Interviewer: What surface of the target does the binder cover?

Designer: A largely helical patch, with neighboring loops, on a core-binding (CB) domain-containing protein from Lachnospiraceae. The binder is a nanobody. Every structure and outcome here is computed, and none is measured.

Interviewer: I have both chains, numbered sequentially rather than by an antibody scheme.

Target: MDDLLITDSSVKKLTVNTLFERYMATKNIKERTKKNYIRMWDYRIRNTLGNIRVVDFKTSHVRTFFSALSDEGLAHSTIKGLYGLLNPSFELAVEDGIIRKNPVTGTLGDYGAPAKEKEALILEQ

Starting nanobody: QVQLVESGGGLVQAGGSLRLSCAASGFTSRIKALYWYRQAPGKEREWVAAIYFRDDRIEYADSVKGRFTISRDNAKNTVYLQMNSLKPEDTAVYYCYVLGARTYWGQGTQVTVSA

Modelled complex:
Amino acid sequence: MDDLLITDSSVKKLTVNTLFERYMATKNIKERTKKNYIRMWDYRIRNTLGNIRVVDFKTSHVRTFFSALSDEGLAHSTIKGLYGLLNPSFELAVEDGIIRKNPVTGTLGDYGAPAKEKEALILEQ
Amino acid sequence: QVQLVESGGGLVQAGGSLRLSCAASGFTSRIKALYWYRQAPGKEREWVAAIYFRDDRIEYADSVKGRFTISRDNAKNTVYLQMNSLKPEDTAVYYCYVLGARTYWGQGTQVTVSA
Repeated sequence: MDDLLITDSSVKKLTVNTLFERYMATKNIKERTKKNYIRMWDYRIRNTLGNIRVVDFKTSHVRTFFSALSDEGLAHSTIKGLYGLLNPSFELAVEDGIIRKNPVTGTLGDYGAPAKEKEALILEQ
Repeated sequence: QVQLVESGGGLVQAGGSLRLSCAASGFTSRIKALYWYRQAPGKEREWVAAIYFRDDRIEYADSVKGRFTISRDNAKNTVYLQMNSLKPEDTAVYYCYVLGARTYWGQGTQVTVSA
């Protein structure tokens, strides 16, 4: 387990949910925005990926999660939003020495319906 | 109708073994992975193990590594969790879980390990 660097039994029990809550506590953002992030987390992550211990968490968990959501038709922008919560949460775990390597980094680009197909719309590309 | 049915739980003395089964039916899209979770009384559910069907990769939580083994029977659409060298702290309701846009959980099977 080259991504495991822990010495304390309480840290061994730290879950992805608790890590996210710690990450949210570090953010200096409006309460409404924080509540919206928590709602996104609660809807998709809290009762699934959220219950995995940080020290057990693997890139496979994230890739499978995003792949399944993509196959069921969720847009890239929705999956990107979830990535935007997962990735910084795990970066905090790296910064705090809980794990050596962020298992989430780089998992986004393979999943979700491409926004470009939505429409012949777009000019801003 | 999507169903996940766990079975094989029971009472066993420490050091003993049990094999749990998870039978899956009713899925219309390809299942990418099946996870085992467990929930001890008064605690949150805890991830235990995974099998990834694309390449048969298997992963375990550190607390069960070396004692638990996943296998599968594609003809029966069933995944097994062989649990050896059981400890009292393995006592829990064990669930199988399939990740998708909607969450699919089984009903759970009780495992009780007496000292």

Each round modifies the incumbent, the best design so far. We begin with G100V/T103I in CDR3. What do those residues touch?

Designer: Binder G100 grazes target A68, L69 and E72, while T103 has no steady contact. The pair gives a large predicted loss, with no reliable placement on the target. Branched side chains may crowd the loop, but neither substitution is isolated.

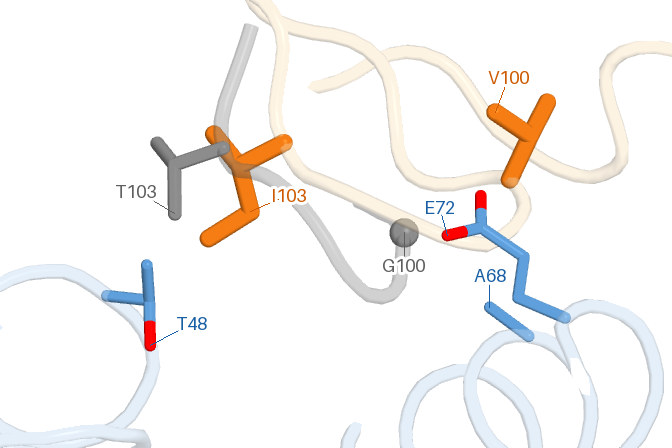
G100V/T103I near target T48, A68 and E72, with old side chains gray, new ones orange and target residues blue. Only one of the repeated predictions is pictured each time, with dashes for its possible hydrogen bonds; some don't hold up in repeat predictions, and the text doesn't count them.

Interviewer: What about A101H/R102W?

Designer: Binder A101 rests against target E72 and hydrogen-bonds through its backbone to target R44; binder R102 only brushes E72. The calculation strongly disfavors this pair and finds no convincing pose. Two rings may be too much bulk here.

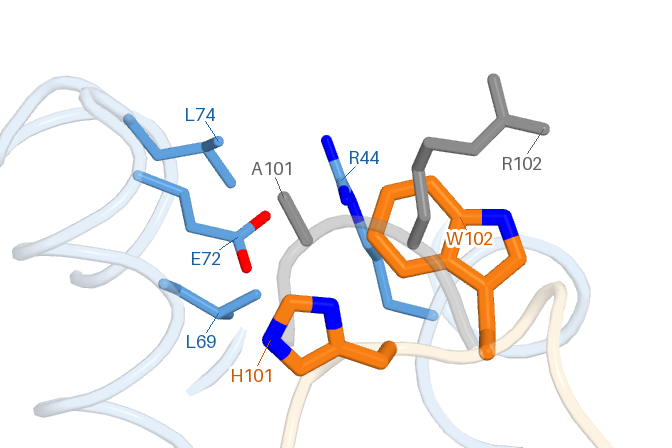
A101H/R102W with target R44, L69, E72 and L74.

Interviewer: And G100K alone, at the glycine skimming target A68, L69 and E72?

Designer: Predicted affinity is lower, and the pose is uncertain. Lysine might seem to suit the nearby acid, but the loop probably needs glycine's small size or flexibility.

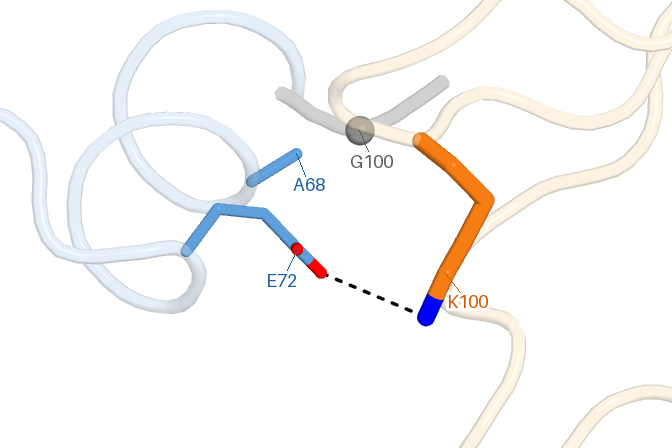
G100K beside target A68 and E72.

Interviewer: A101S adds a hydroxyl to the residue contacting target R44 and E72. What happens?

Designer: Predicted affinity is essentially unchanged. The pose shifts, and serine hydrogen-bonds to target E72 through backbone and side chain, while the R44 bond disappears. That looks like an even trade, and alanine stays.

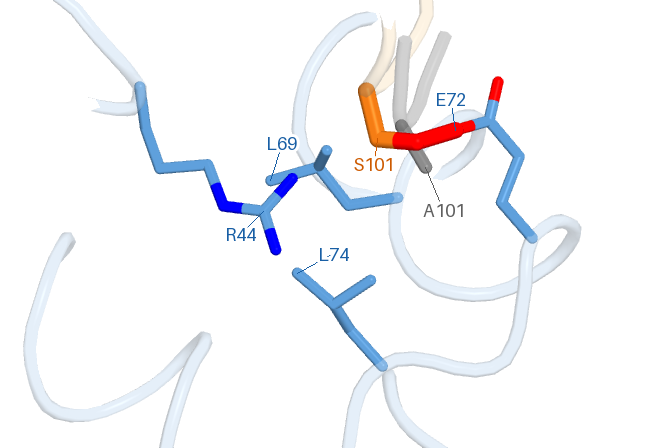
A101S among target R44, L69, E72 and L74.

Interviewer: How does Y52T/A101Y fare?

Designer: Binder Y52, in CDR2, lies against target S60 and T64, and A101 meets target R44 and E72. The variant is a poorer predicted binder, without a trustworthy pose. Removing one ring could cost packing, and adding the other could crowd CDR3.

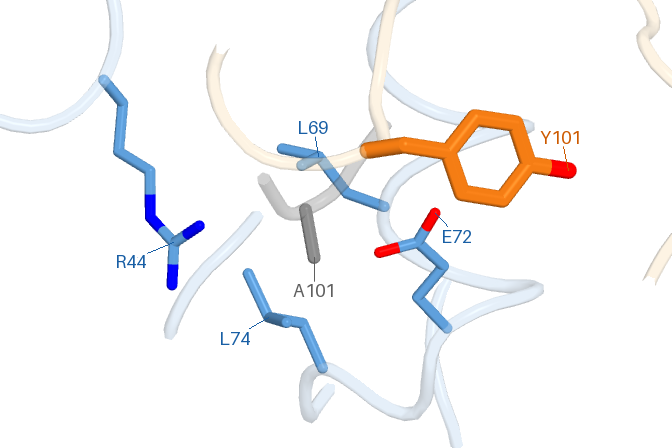
A101Y with target R44, L69, E72 and L74.

Interviewer: R102G removes an arginine that just reaches target E72. What follows?

Designer: A large predicted gain, making this the incumbent. Glycine still only brushes E72, but the pose shifts: binder A101 now meets target D71, while binder L99 loses target F65. Perhaps glycine lets the loop settle more comfortably; the contacts alone hardly explain so much.

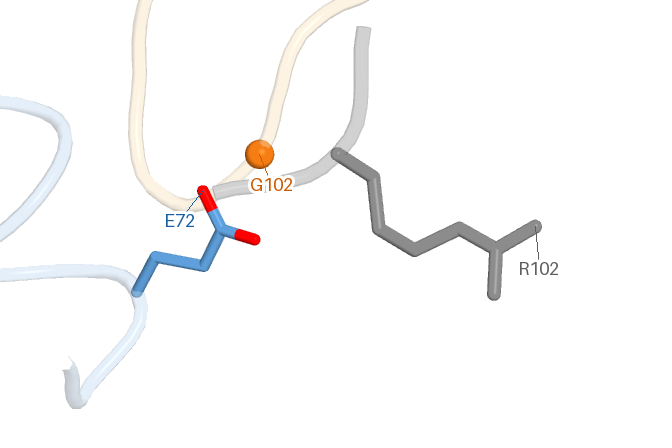
R102G beside target E72.

Interviewer: With G102 in place, what does Y97L do?

Designer: Binder Y97 presses against target T48. The substitution is expected to enhance affinity and is carried forward. Leucine makes only light contact with T48, but binder L99 regains target F65. A smaller side chain may let its neighbors fit better.

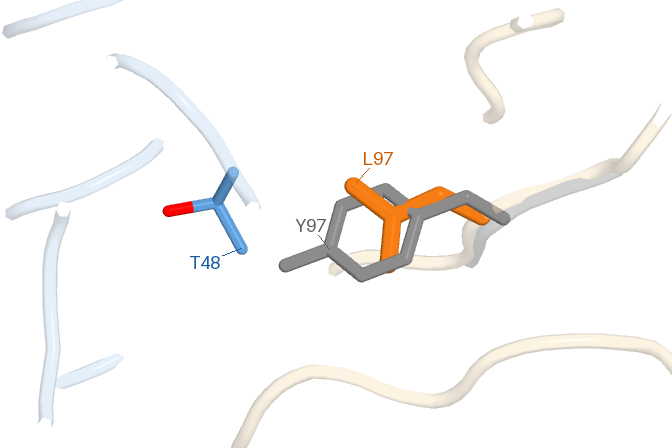
Y97L beside target T48.

Interviewer: What about E59D in CDR2?

Designer: Binder E59 lies along target K58 and hydrogen-bonds to target S60. The calculation shows no real preference, so glutamate stays. The shorter aspartate keeps the K58 contact but loses the S60 bond, as does binder Y52, which also bonds to S60 in the incumbent. Those bonds seem to contribute little.

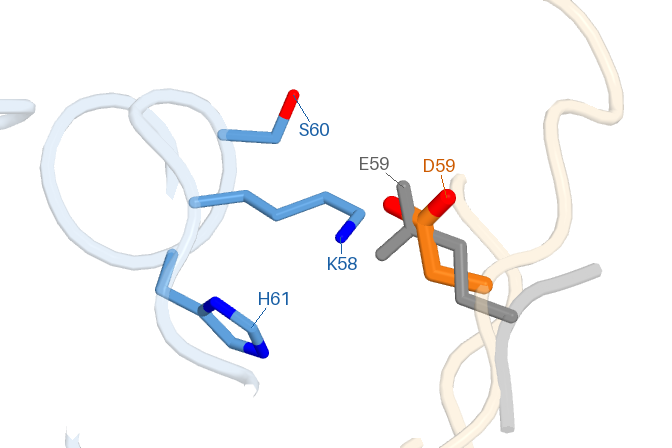
E59D with target K58, S60 and H61.

Interviewer: And L97F, where leucine lightly touches target T48?

Designer: Predicted affinity is much lower, even though phenylalanine restores fuller contact with T48. Both aromatic residues trail leucine here, suggesting that a rigid ring fits poorly. More contact need not mean a better design.

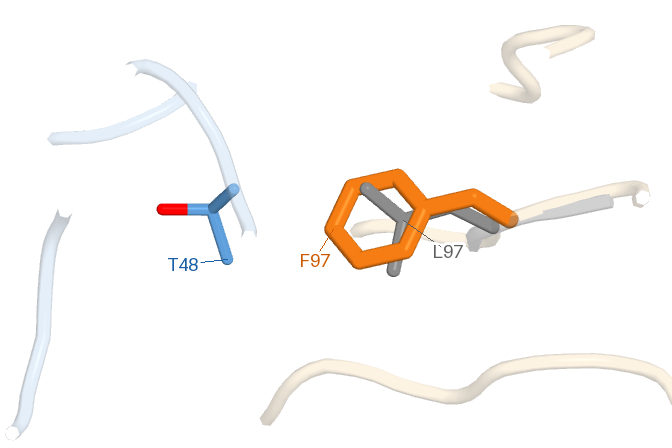
L97F beside target T48.

Interviewer: Y52R replaces the tyrosine that covers target S60 and T64 and hydrogen-bonds to S60. What comes of it?

Designer: It is expected to reduce affinity sharply, and no dependable pose emerges. Arginine can donate hydrogen bonds, but probably cannot replace the ring's fit against this helix.

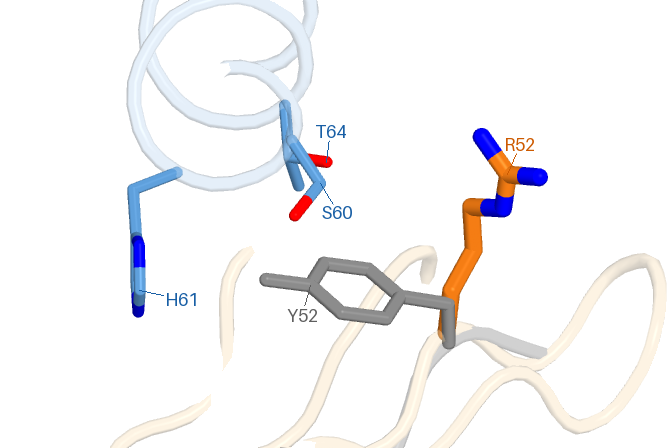
Y52R with target S60, H61 and T64.

Interviewer: What does L99V do in CDR3?

Designer: Binder L99 nestles against target T64, F65 and A68. With valine, predicted affinity holds about level, and the incumbent stands. Valine retains only T64, but binder L97 closes onto target T48 and the binder's G102 backbone bonds to target E72, possibly compensating.

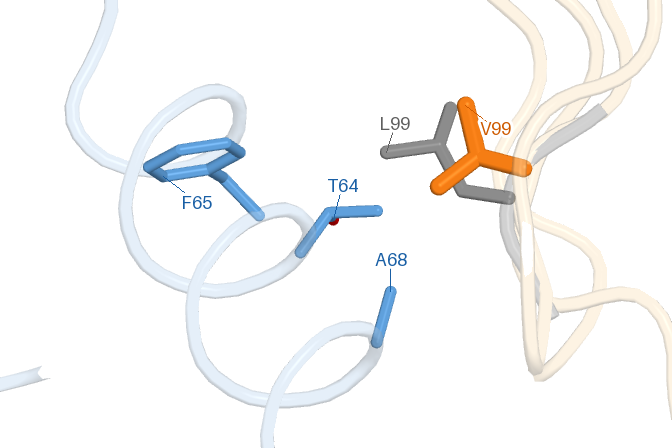
L99V with target T64, F65 and A68.

Interviewer: And G102D/T103V?

Designer: Binder G102 skims target A68 and E72, and T103 skims target T48. This is a much poorer predicted binder, with no credible placement. Aspartate could repel E72 or restrict the loop, though valine may share the blame.

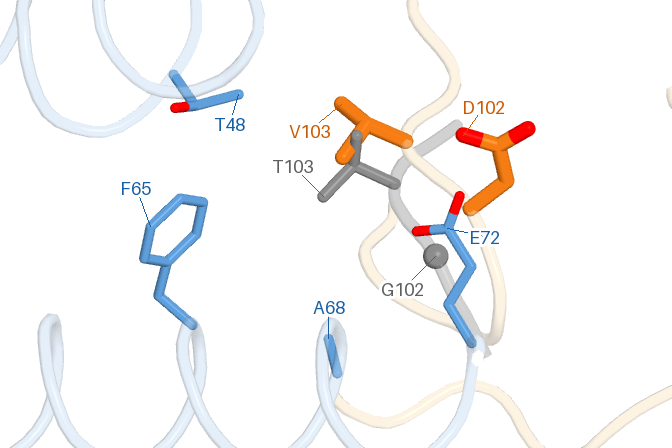
G102D/T103V with target T48, F65, A68 and E72.

Interviewer: How about Y52S/G100F?

Designer: Binder Y52 contacts target S60 and T64, while G100 now grazes target A68 and D71. The pair brings a large predicted loss and an unresolved pose. Lost ring packing and a crowded glycine position are both plausible causes.

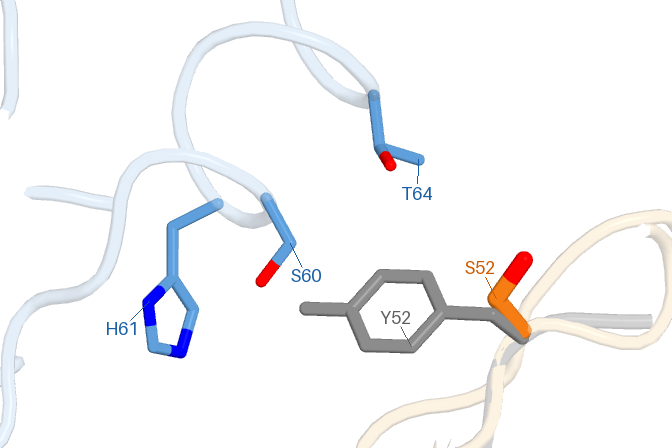
Y52S with target S60, H61 and T64.

Interviewer: What happens with L99W/T103Q?

Designer: Binder L99 sits against target T64, F65 and A68, and T103 brushes target T48. The pair is favored by the calculation and becomes the incumbent. Tryptophan keeps those contacts and extends to T48, which glutamine only grazes. The broad ring may fill this surface better, but the credit cannot be separated.

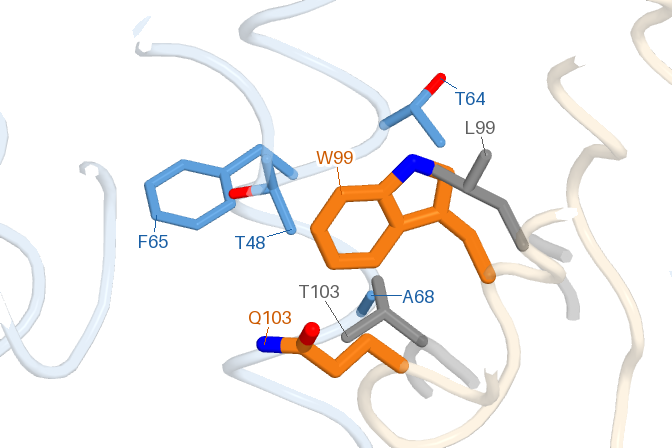
L99W/T103Q with target T48, T64, F65 and A68.

Interviewer: What about K32N in CDR1?

Designer: Binder K32 lies across target S67, A68 and D71, hydrogen-bonding to S67 and forming a salt bridge with D71. Predicted affinity falls steeply, and the pose becomes unreliable. Asparagine lacks both the reach and the positive charge that these contacts probably require.

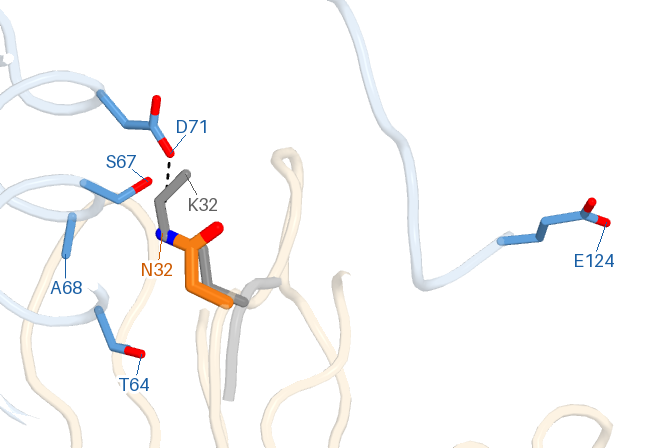
K32N with target T64, S67, A68 and D71.

Interviewer: And Y35K/G100N?

Designer: Binder Y35 leans on target H61, and G100 sits lightly by target A68 and D71. The calculation heavily disfavors the pair, leaving the placement in doubt. Losing the ring against histidine could matter, as could replacing glycine.

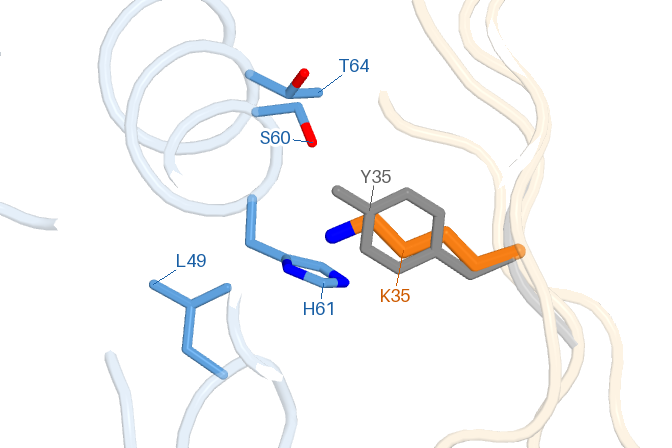
Y35K with target L49, S60, H61 and T64.

Interviewer: Which design comes out best overall?

Designer: The one carrying Y97L/L99W/R102G/T103Q, a far better predicted binder than the start, with a confidently modelled interface.

Its sequence is: QVQLVESGGGLVQAGGSLRLSCAASGFTSRIKALYWYRQAPGKEREWVAAIYFRDDRIEYADSVKGRFTISRDNAKNTVYLQMNSLKPEDTAVYYCLVWGAGQYWGQGTQVTVSA

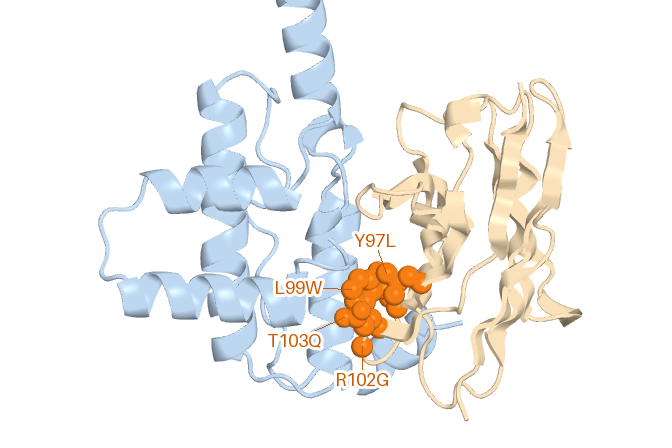
The final complex, with the target pale blue, the binder pale orange and side chains that differ from the start as orange spheres.

Interviewer: So what does this target want from a binder?

Designer: The predictions favor a long, positive side chain at binder 32, reaching target D71, and tyrosine at binder 52, against target S60 and T64. Binder Y35 against target H61 also seems worth keeping, though it never changes alone. The framework adds modelled contacts that no round probes: binder Y37 with target T48 and N51, binder W47 with target N51, I52, D56 and H61, and a salt bridge from binder E46 to target R53.

In the binder's CDR3, they favor leucine at 97, glycine at 100 and 102, and a small residue at 101. Position 99 accepts hydrophobic residues of varied size, with tryptophan, alongside Q103, doing best. They argue against rings at 97, shortening and neutralizing K32, replacing Y52, and adding bulk or charge at 100 to 102, although much of that last evidence comes from paired substitutions.